Researcher: The target is a eukaryotic ACB domain-containing protein.

Target sequence: MSLAENFEAAAAEVKTFTTKPTNEDLLALYGLYKQAKEGDNTTGKPWAVQVEASAKWNAWDSNKGITKEAAMEKYIALVADLKKKYM

Starting nanobody, numbered sequentially: QVQLQESGGGLVQAGGSLRLSCAASGNISSIKTTGWYRQAPGKERELVASITTRGITNYADSVKGRFTISRDNAKNTVYLQMNSLKPEDTAVYYCAASEAIWALSPGGLSIDYDYWGQGTQVTVSS

Modelled complex:
């Protein structure tokens, strides 16, 4: 299967976890997912009082500079690790 | 490929009731959890209530005992019955759906949701 197909399969697999992942793990998945789909974050930083928006922005922005393909690979690896915790 | 359409919002007196509806269409077989968020002016969106396809429900503490979430599988519709409404319940209410059974817990992130409606305004006058 292609890298993109494996990436989408990993994203689908997160939906099947039997326990709720921590917000930290979900944000890590989110940041890699955004980098994989959209590339580098070019949006303005939210105001700090916007707690969730800031957390999402930081999670995406922390991956700036890696290719979409590298983000897909990191996402797949992260899902494999998280399966040990939540399956 | 899933579309969510809210209805039932409006203006109501404090102490009154409203029922919101969220009708789902498209490839809805993958949805495991549906919920309601609300966003008051100047505040972040917060989870109000959620329900799984097996009928398991969760509620925010601020609405327990006043709001009831339910589902009608035949109509692919989720309802939020809102009783004893207070001015602080004033917000735009959004329907959201997730393919994950674990989504929609109070304190969870909006990123847990795959699909969102456009929102319906609820205004509670004092």
């Amino acid at each position: 299967m292609s890298l993109a197909e494996n990436f989408e399969a990993a994203a689908a697999e997160v939906k099947t976890f039997t326990t709720k992942p921590t917000n930290e793990d979900l944000l890590a998945l989110y940041g890699l997912y955004k980098q994989a789909k959209e590339g580098d974050n070019t949006t303005g930083k939210p105001w700090a009082v916007q707690v969730e928006a800031s957390a999402k922005w930081n999670a995406w922005d922390s991956n700036k500079g890696i290719t979409k393909e590298a983000a897909m690979e990191k996402y797949i690896a992260l899902v494999a690790d998280l399966k040990k915790k939540y399956m | 490929q899933v579309q969510l359409q809210e209805s039932g919002g409006g203006l109501v007196q404090a102490g009154g009731s409203l029922r919101l509806s969220c009708a789902a269409s498209g490839n809805i077989s993958s949805i495991k959890t549906t919920g309601w968020y609300r966003q008051a002016p100047g505040k972040e969106r917060e989870l109000v209530a959620s329900i799984t396809t097996r009928g398991i429900t969760n509620y925010a503490d601020s609405v327990k005992g006043r709001f009831t979430i339910s589902r009608d599988n035949a109509k692919n519709t989720v309802y939020l019955q809102m009783n004893s409404l207070k001015p602080e319940d004033t917000a735009v209410y959004y329907c959201a759906a997730s393919e994950a059974i674990w989504a929609l817990s109070p304190g969870g992130l909006s990123i847990d949701y795959d699909y969102w409606g456009q929102g319906t305004q609820v205004t509670v006058s004092s």

Modeller: All structures and binding effects here are predictions rather than measurements, and may be mistaken.

Researcher: What do A100→L and D114→N in the binder's CDR3 loop do?

Modeller: Predicted affinity decreases sharply. Originally, A100 rests against the target's K15 and D114 forms a salt bridge with it; the variant has no reliable placement. Losing the charge or crowding the lysine could be responsible.

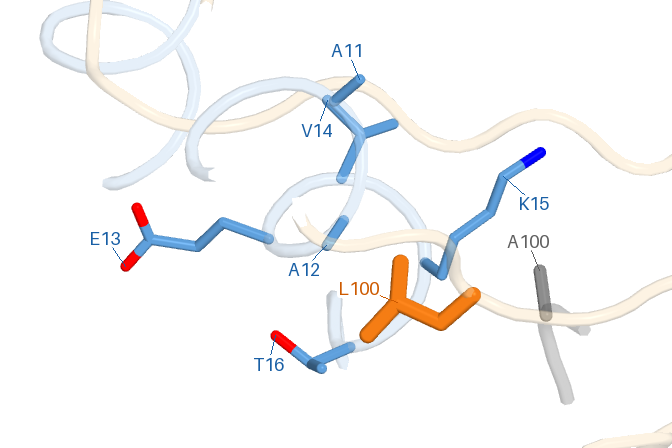
A100→L laid onto the earlier pose near K15, with the old side chain gray, the new one orange and target residues blue. Each close-up shows one of several predicted models, with close polar atoms joined by dashes; the text follows the consensus of the predictions, so the two can differ.

Researcher: What about L109→W with I111→V?

Modeller: Predicted binding is weaker. L109 lies against the target's N23, L27 and E52, and I111 against L26, L27, Y30 and K56. Enlarging one and shrinking the other may spoil the fit to this partly hydrophobic helical surface, but the new pose is uncertain.

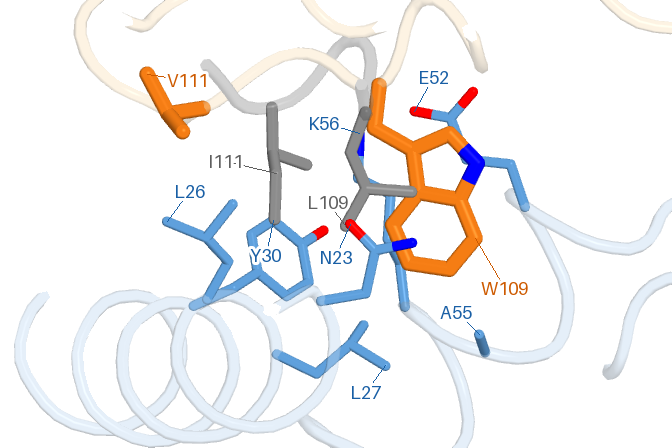
L109→W and I111→V near target L26, L27, Y30 and E52.

Researcher: And S105→F alone?

Modeller: That is predicted to be severely damaging. The small serine sits against K20 in a target loop. With phenylalanine there is no trustworthy pose, so the contacts cannot explain the loss.

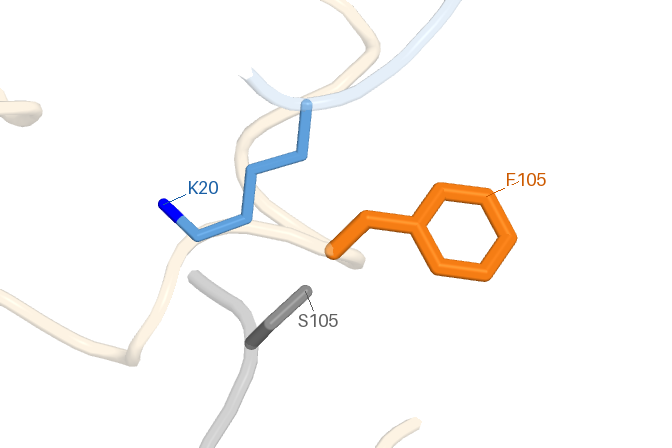
S105→F laid onto the earlier pose beside target K20.

Researcher: Suppose S105→F comes with D112→G?

Modeller: Predicted affinity is about level with the current lead, still the starting design. F105 now leans on the target's K20, while G112 gives up the aspartate's salt bridge to that lysine and makes no lasting contact. Removing D112 apparently lets the ring be accommodated.

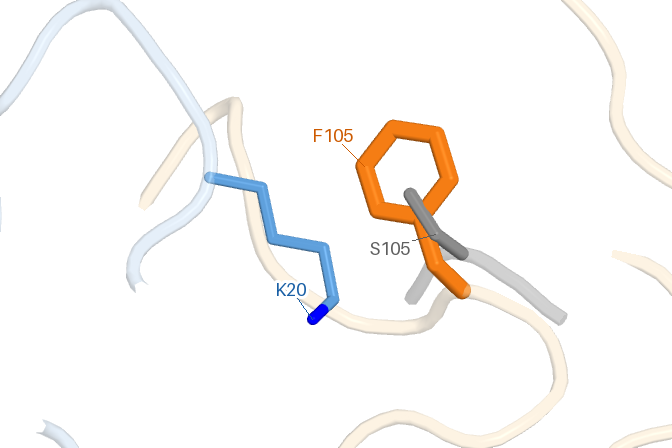
S105→F beside target K20.

Researcher: How do I101→P and Y113→I fare?

Modeller: The modelled interface improves, and this becomes the current lead. I101 only grazes the target's K15 and F17, and proline grazes just K15. Neither residue at 113 steadily touches the target. Contacts don't explain the gain; proline might stiffen CDR3, but neither change is tested alone.

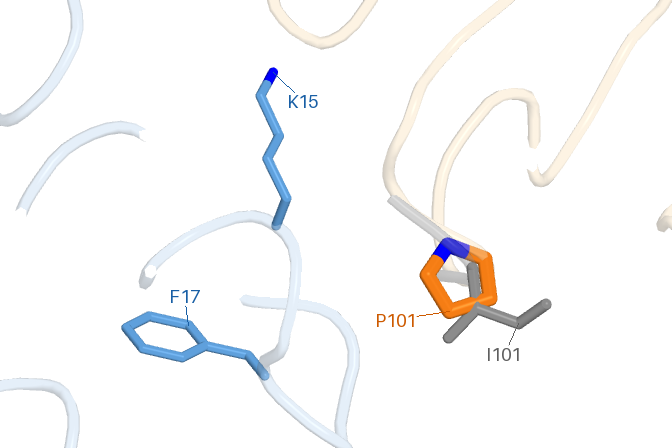
I101→P near target K15 and F17.

Researcher: What happens with G107→N and L109→W?

Modeller: They are expected to reduce affinity. G107's backbone hydrogen-bonds to the target's N23, which asparagine merely brushes. W109 keeps leucine's partners and adds V51 and A55, and the binder's framework E44 gains contact with V51. The extra surface seemingly fails to offset the lost bond, though either change could be at fault.

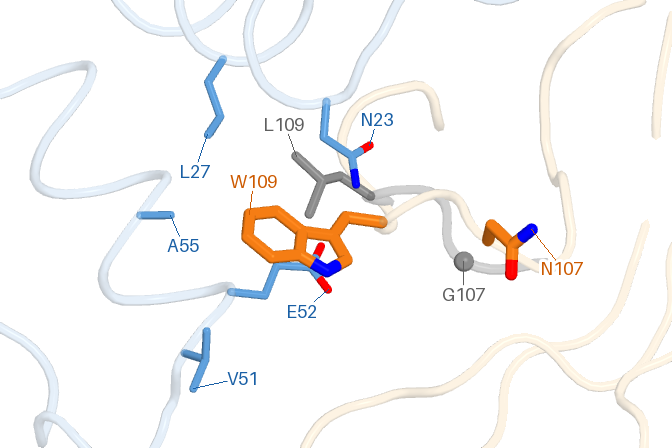
G107→N and L109→W near target N23, L27, V51, E52 and A55.

Researcher: And S105→D with G108→T?

Modeller: The pair is predicted to be tolerated, without a gain, so it is not kept. D105 adds a salt bridge to serine's contact with target K20. T108 skims K20 and N23, as glycine does, and also L26. The binder's L109 gains a backbone hydrogen bond to N23, and D112 a salt bridge to K15. Such polar bonds may barely repay the cost of shedding water.

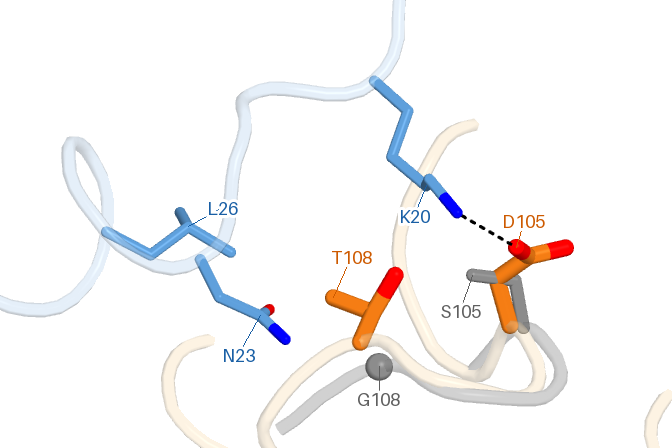
S105→D and G108→T near target K20, N23 and L26.

Researcher: What does S110→Y do?

Modeller: The modelled interface deteriorates. Serine hydrogen-bonds to the target's E52 through both backbone and side chain. Tyrosine keeps the backbone bond and lies against E52, but its hydroxyl is probably too far out to replace serine's. A new salt bridge from binder E99 to target K15 does not compensate.

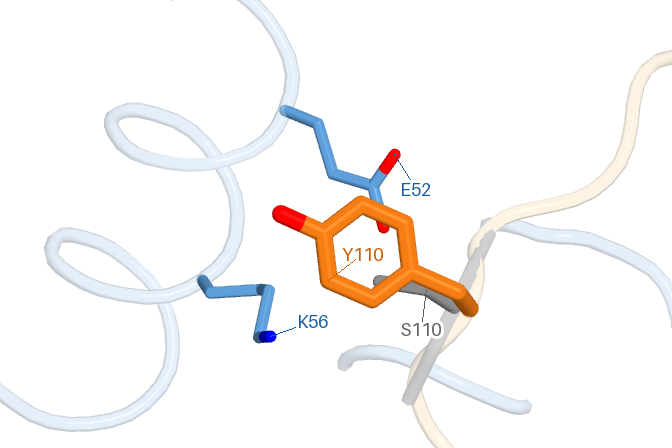
S110→Y near target E52 and K56.

Researcher: How about P101→G and I111→L?

Modeller: Predicted binding is essentially unchanged, and the current lead stays. Where proline grazes the target's K15, glycine makes a backbone-to-backbone hydrogen bond. L111 meets the same L26, L27, Y30 and K56 as isoleucine, suggesting that either hydrophobic shape fits.

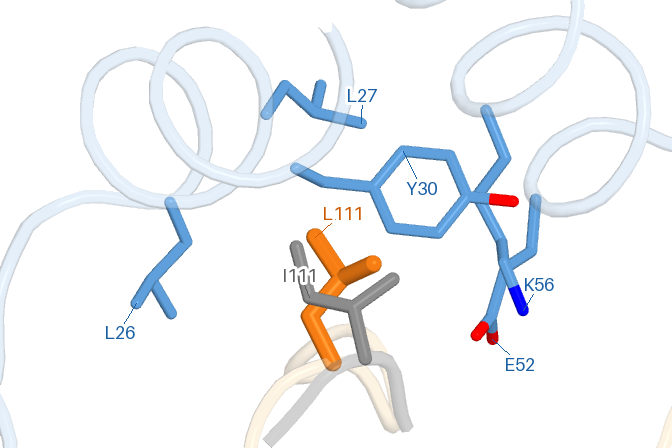
I111→L near target L26, L27, Y30 and K56.

Researcher: What follows from G107→L?

Modeller: Predicted binding is far weaker, with no dependable pose. Glycine's backbone bond to the target's N23 may require a close approach or a turn that side chains hinder, which would also fit the asparagine round.

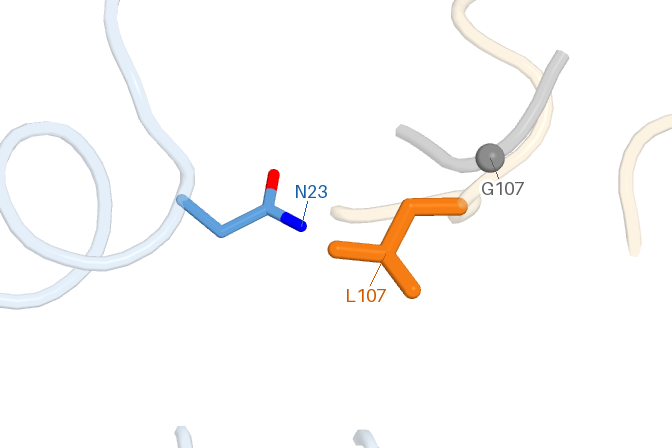
G107→L beside target N23.

Researcher: And G108→L?

Modeller: Predicted affinity increases greatly, making this the current lead. Glycine hardly reaches the target, whereas leucine packs against L26 and K20, whose long stem offers nonpolar surface. The L109 backbone bond to N23 and the D112 bridge to K15 appear too. Both also arise in the threonine round without benefit, so leucine's packing is the likelier cause.

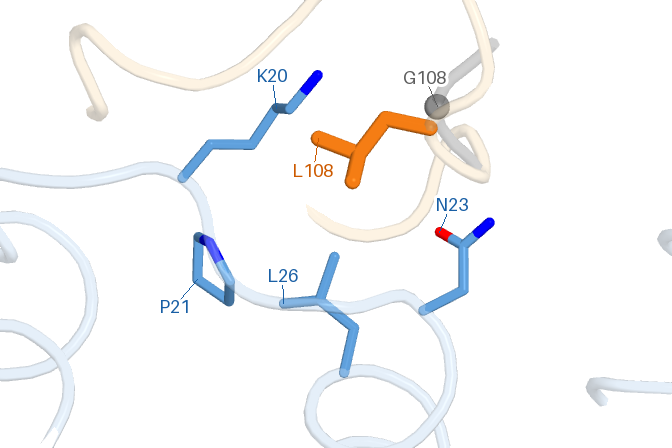
G108→L near target K20, P21, N23 and L26.

Researcher: What does L108→I make of that site?

Modeller: It is expected to reduce affinity. Isoleucine retains the target's K20 but loses L26. Branching closer to the backbone, it presumably cannot reach where leucine does.

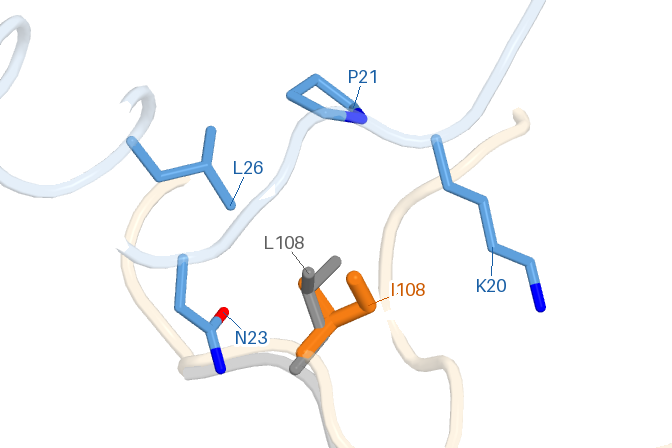
L108→I near target K20 and L26.

Researcher: What about L108→G with L109→Y?

Modeller: Predicted affinity decreases. G108 loses the packing on target K20 and L26, only brushing K20 and N23. Y109 preserves leucine's contacts and backbone bond, and adds A55. Emptying position 108 probably drives the loss, leaving tyrosine's own effect unclear.

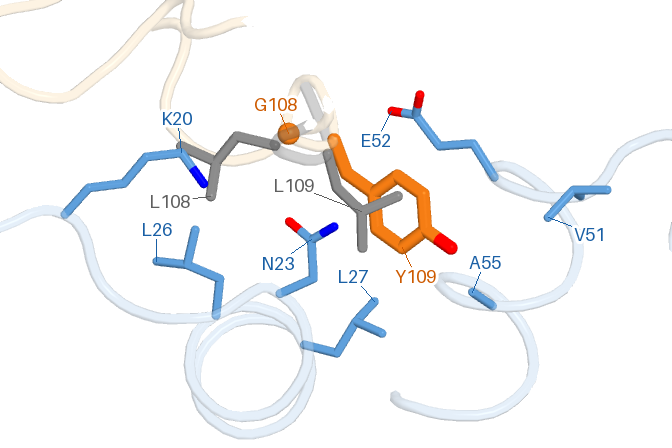
L108→G and L109→Y near target K20, N23, L26, L27 and A55.

Researcher: How do S105→F and D112→F do together?

Modeller: They are predicted to be advantageous, and both enter the current lead. F105 lies against the target's K20, which serine by now scarcely touches. F112 trades the K15 salt bridge for packing on V14, K15, L26 and L29, a largely hydrophobic patch suited to a ring. Binder E99 takes up a bridge to K15, and W102 shifts its hydrogen bond from the backbone of V14 to that of F17. F112 plausibly contributes much, but is not isolated.

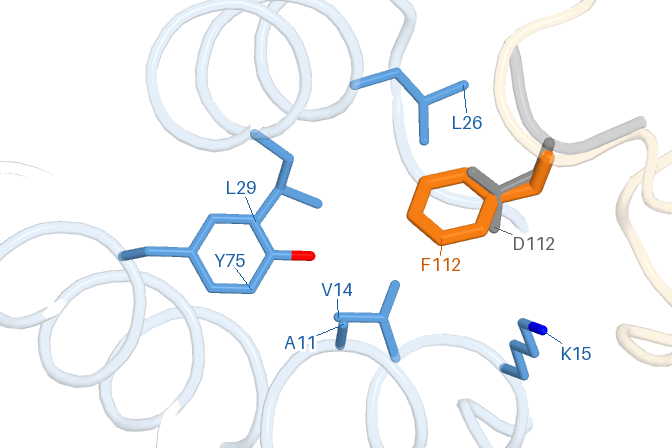
D112→F near target V14, K15, L26 and L29.

Researcher: And L108→G with F112→D?

Modeller: The modelled interface deteriorates badly. Both positions lose their packing around the target's L26: G108 just grazes N23, and D112 holds no steady contact. The E99 salt bridge and L109's backbone bond disappear, while W102 regains its bond to V14. Besides the lost hydrophobic cover, this restores the F105 and D112 pairing that fares poorly in an earlier prediction.

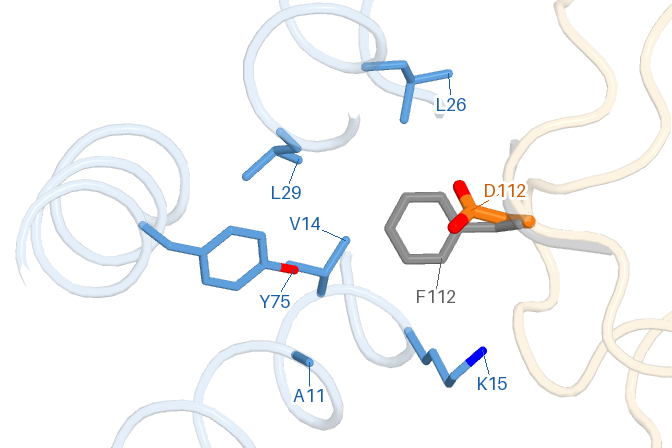
F112→D near target V14, K15, L26 and L29.

Researcher: What about G107→A with I111→T?

Modeller: These are expected to reduce affinity drastically, and no convincing pose emerges. Alanine may disturb glycine's bond to target N23, while threonine brings a smaller, polar group to isoleucine's place against L26, L27 and Y30. Their shares cannot be separated.

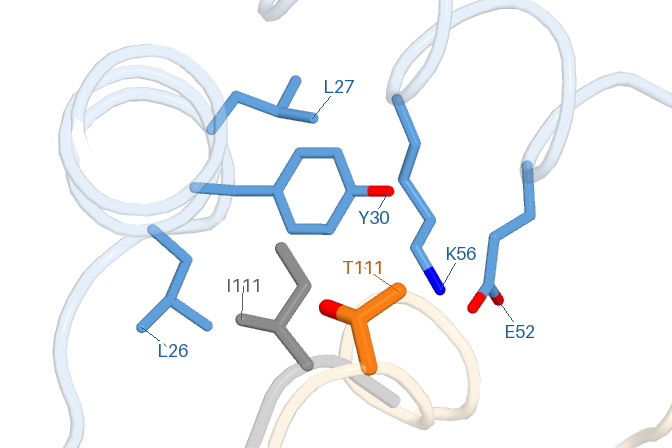
I111→T laid onto the earlier pose near target L26, L27, Y30 and K56.

Researcher: Which design comes out best overall?

Modeller: The one carrying I101→P, S105→F, G108→L, D112→F and Y113→I. Its predicted binding is far stronger than the starting design's, and its modelled interface is confident.

Its sequence is: QVQLQESGGGLVQAGGSLRLSCAASGNISSIKTTGWYRQAPGKERELVASITTRGITNYADSVKGRFTISRDNAKNTVYLQMNSLKPEDTAVYYCAASEAPWALFPGLLSIFIDYWGQGTQVTVSS

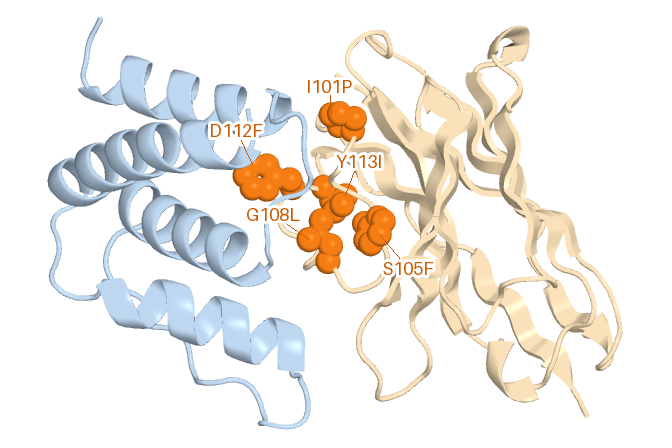
The whole final complex, with the target pale blue, the binder pale orange and side chains that differ from the start as orange spheres.

Researcher: What does this target want from a binder?

Modeller: The predictions favor hydrophobic CDR3 side chains gathered around the target's L26. That means leucine at binder position 108, isoleucine or perhaps leucine at 111, and phenylalanine at 112, accompanied by F105 against target K20. Binder L109 covers L27, and W102, never varied, spans V14, F17, K20, P21 and L26.

Polar contacts complete the modelled interface. Binder G107 and L109 bond to N23 through their backbones, the short S110 bonds to E52, and the acidic E99 and D114 pair with K15, beside the small A100. Framework E44, also unvaried, bonds to the target backbone from V51 to A53.

The predictions argue against side chains at 107, tyrosine at 110, glycine or isoleucine at 108, and F105 while D112 remains. With less certainty, since these changes come in pairs, they also disfavor large rings at 109, smaller residues at 111, and enlarging A100 while neutralizing D114.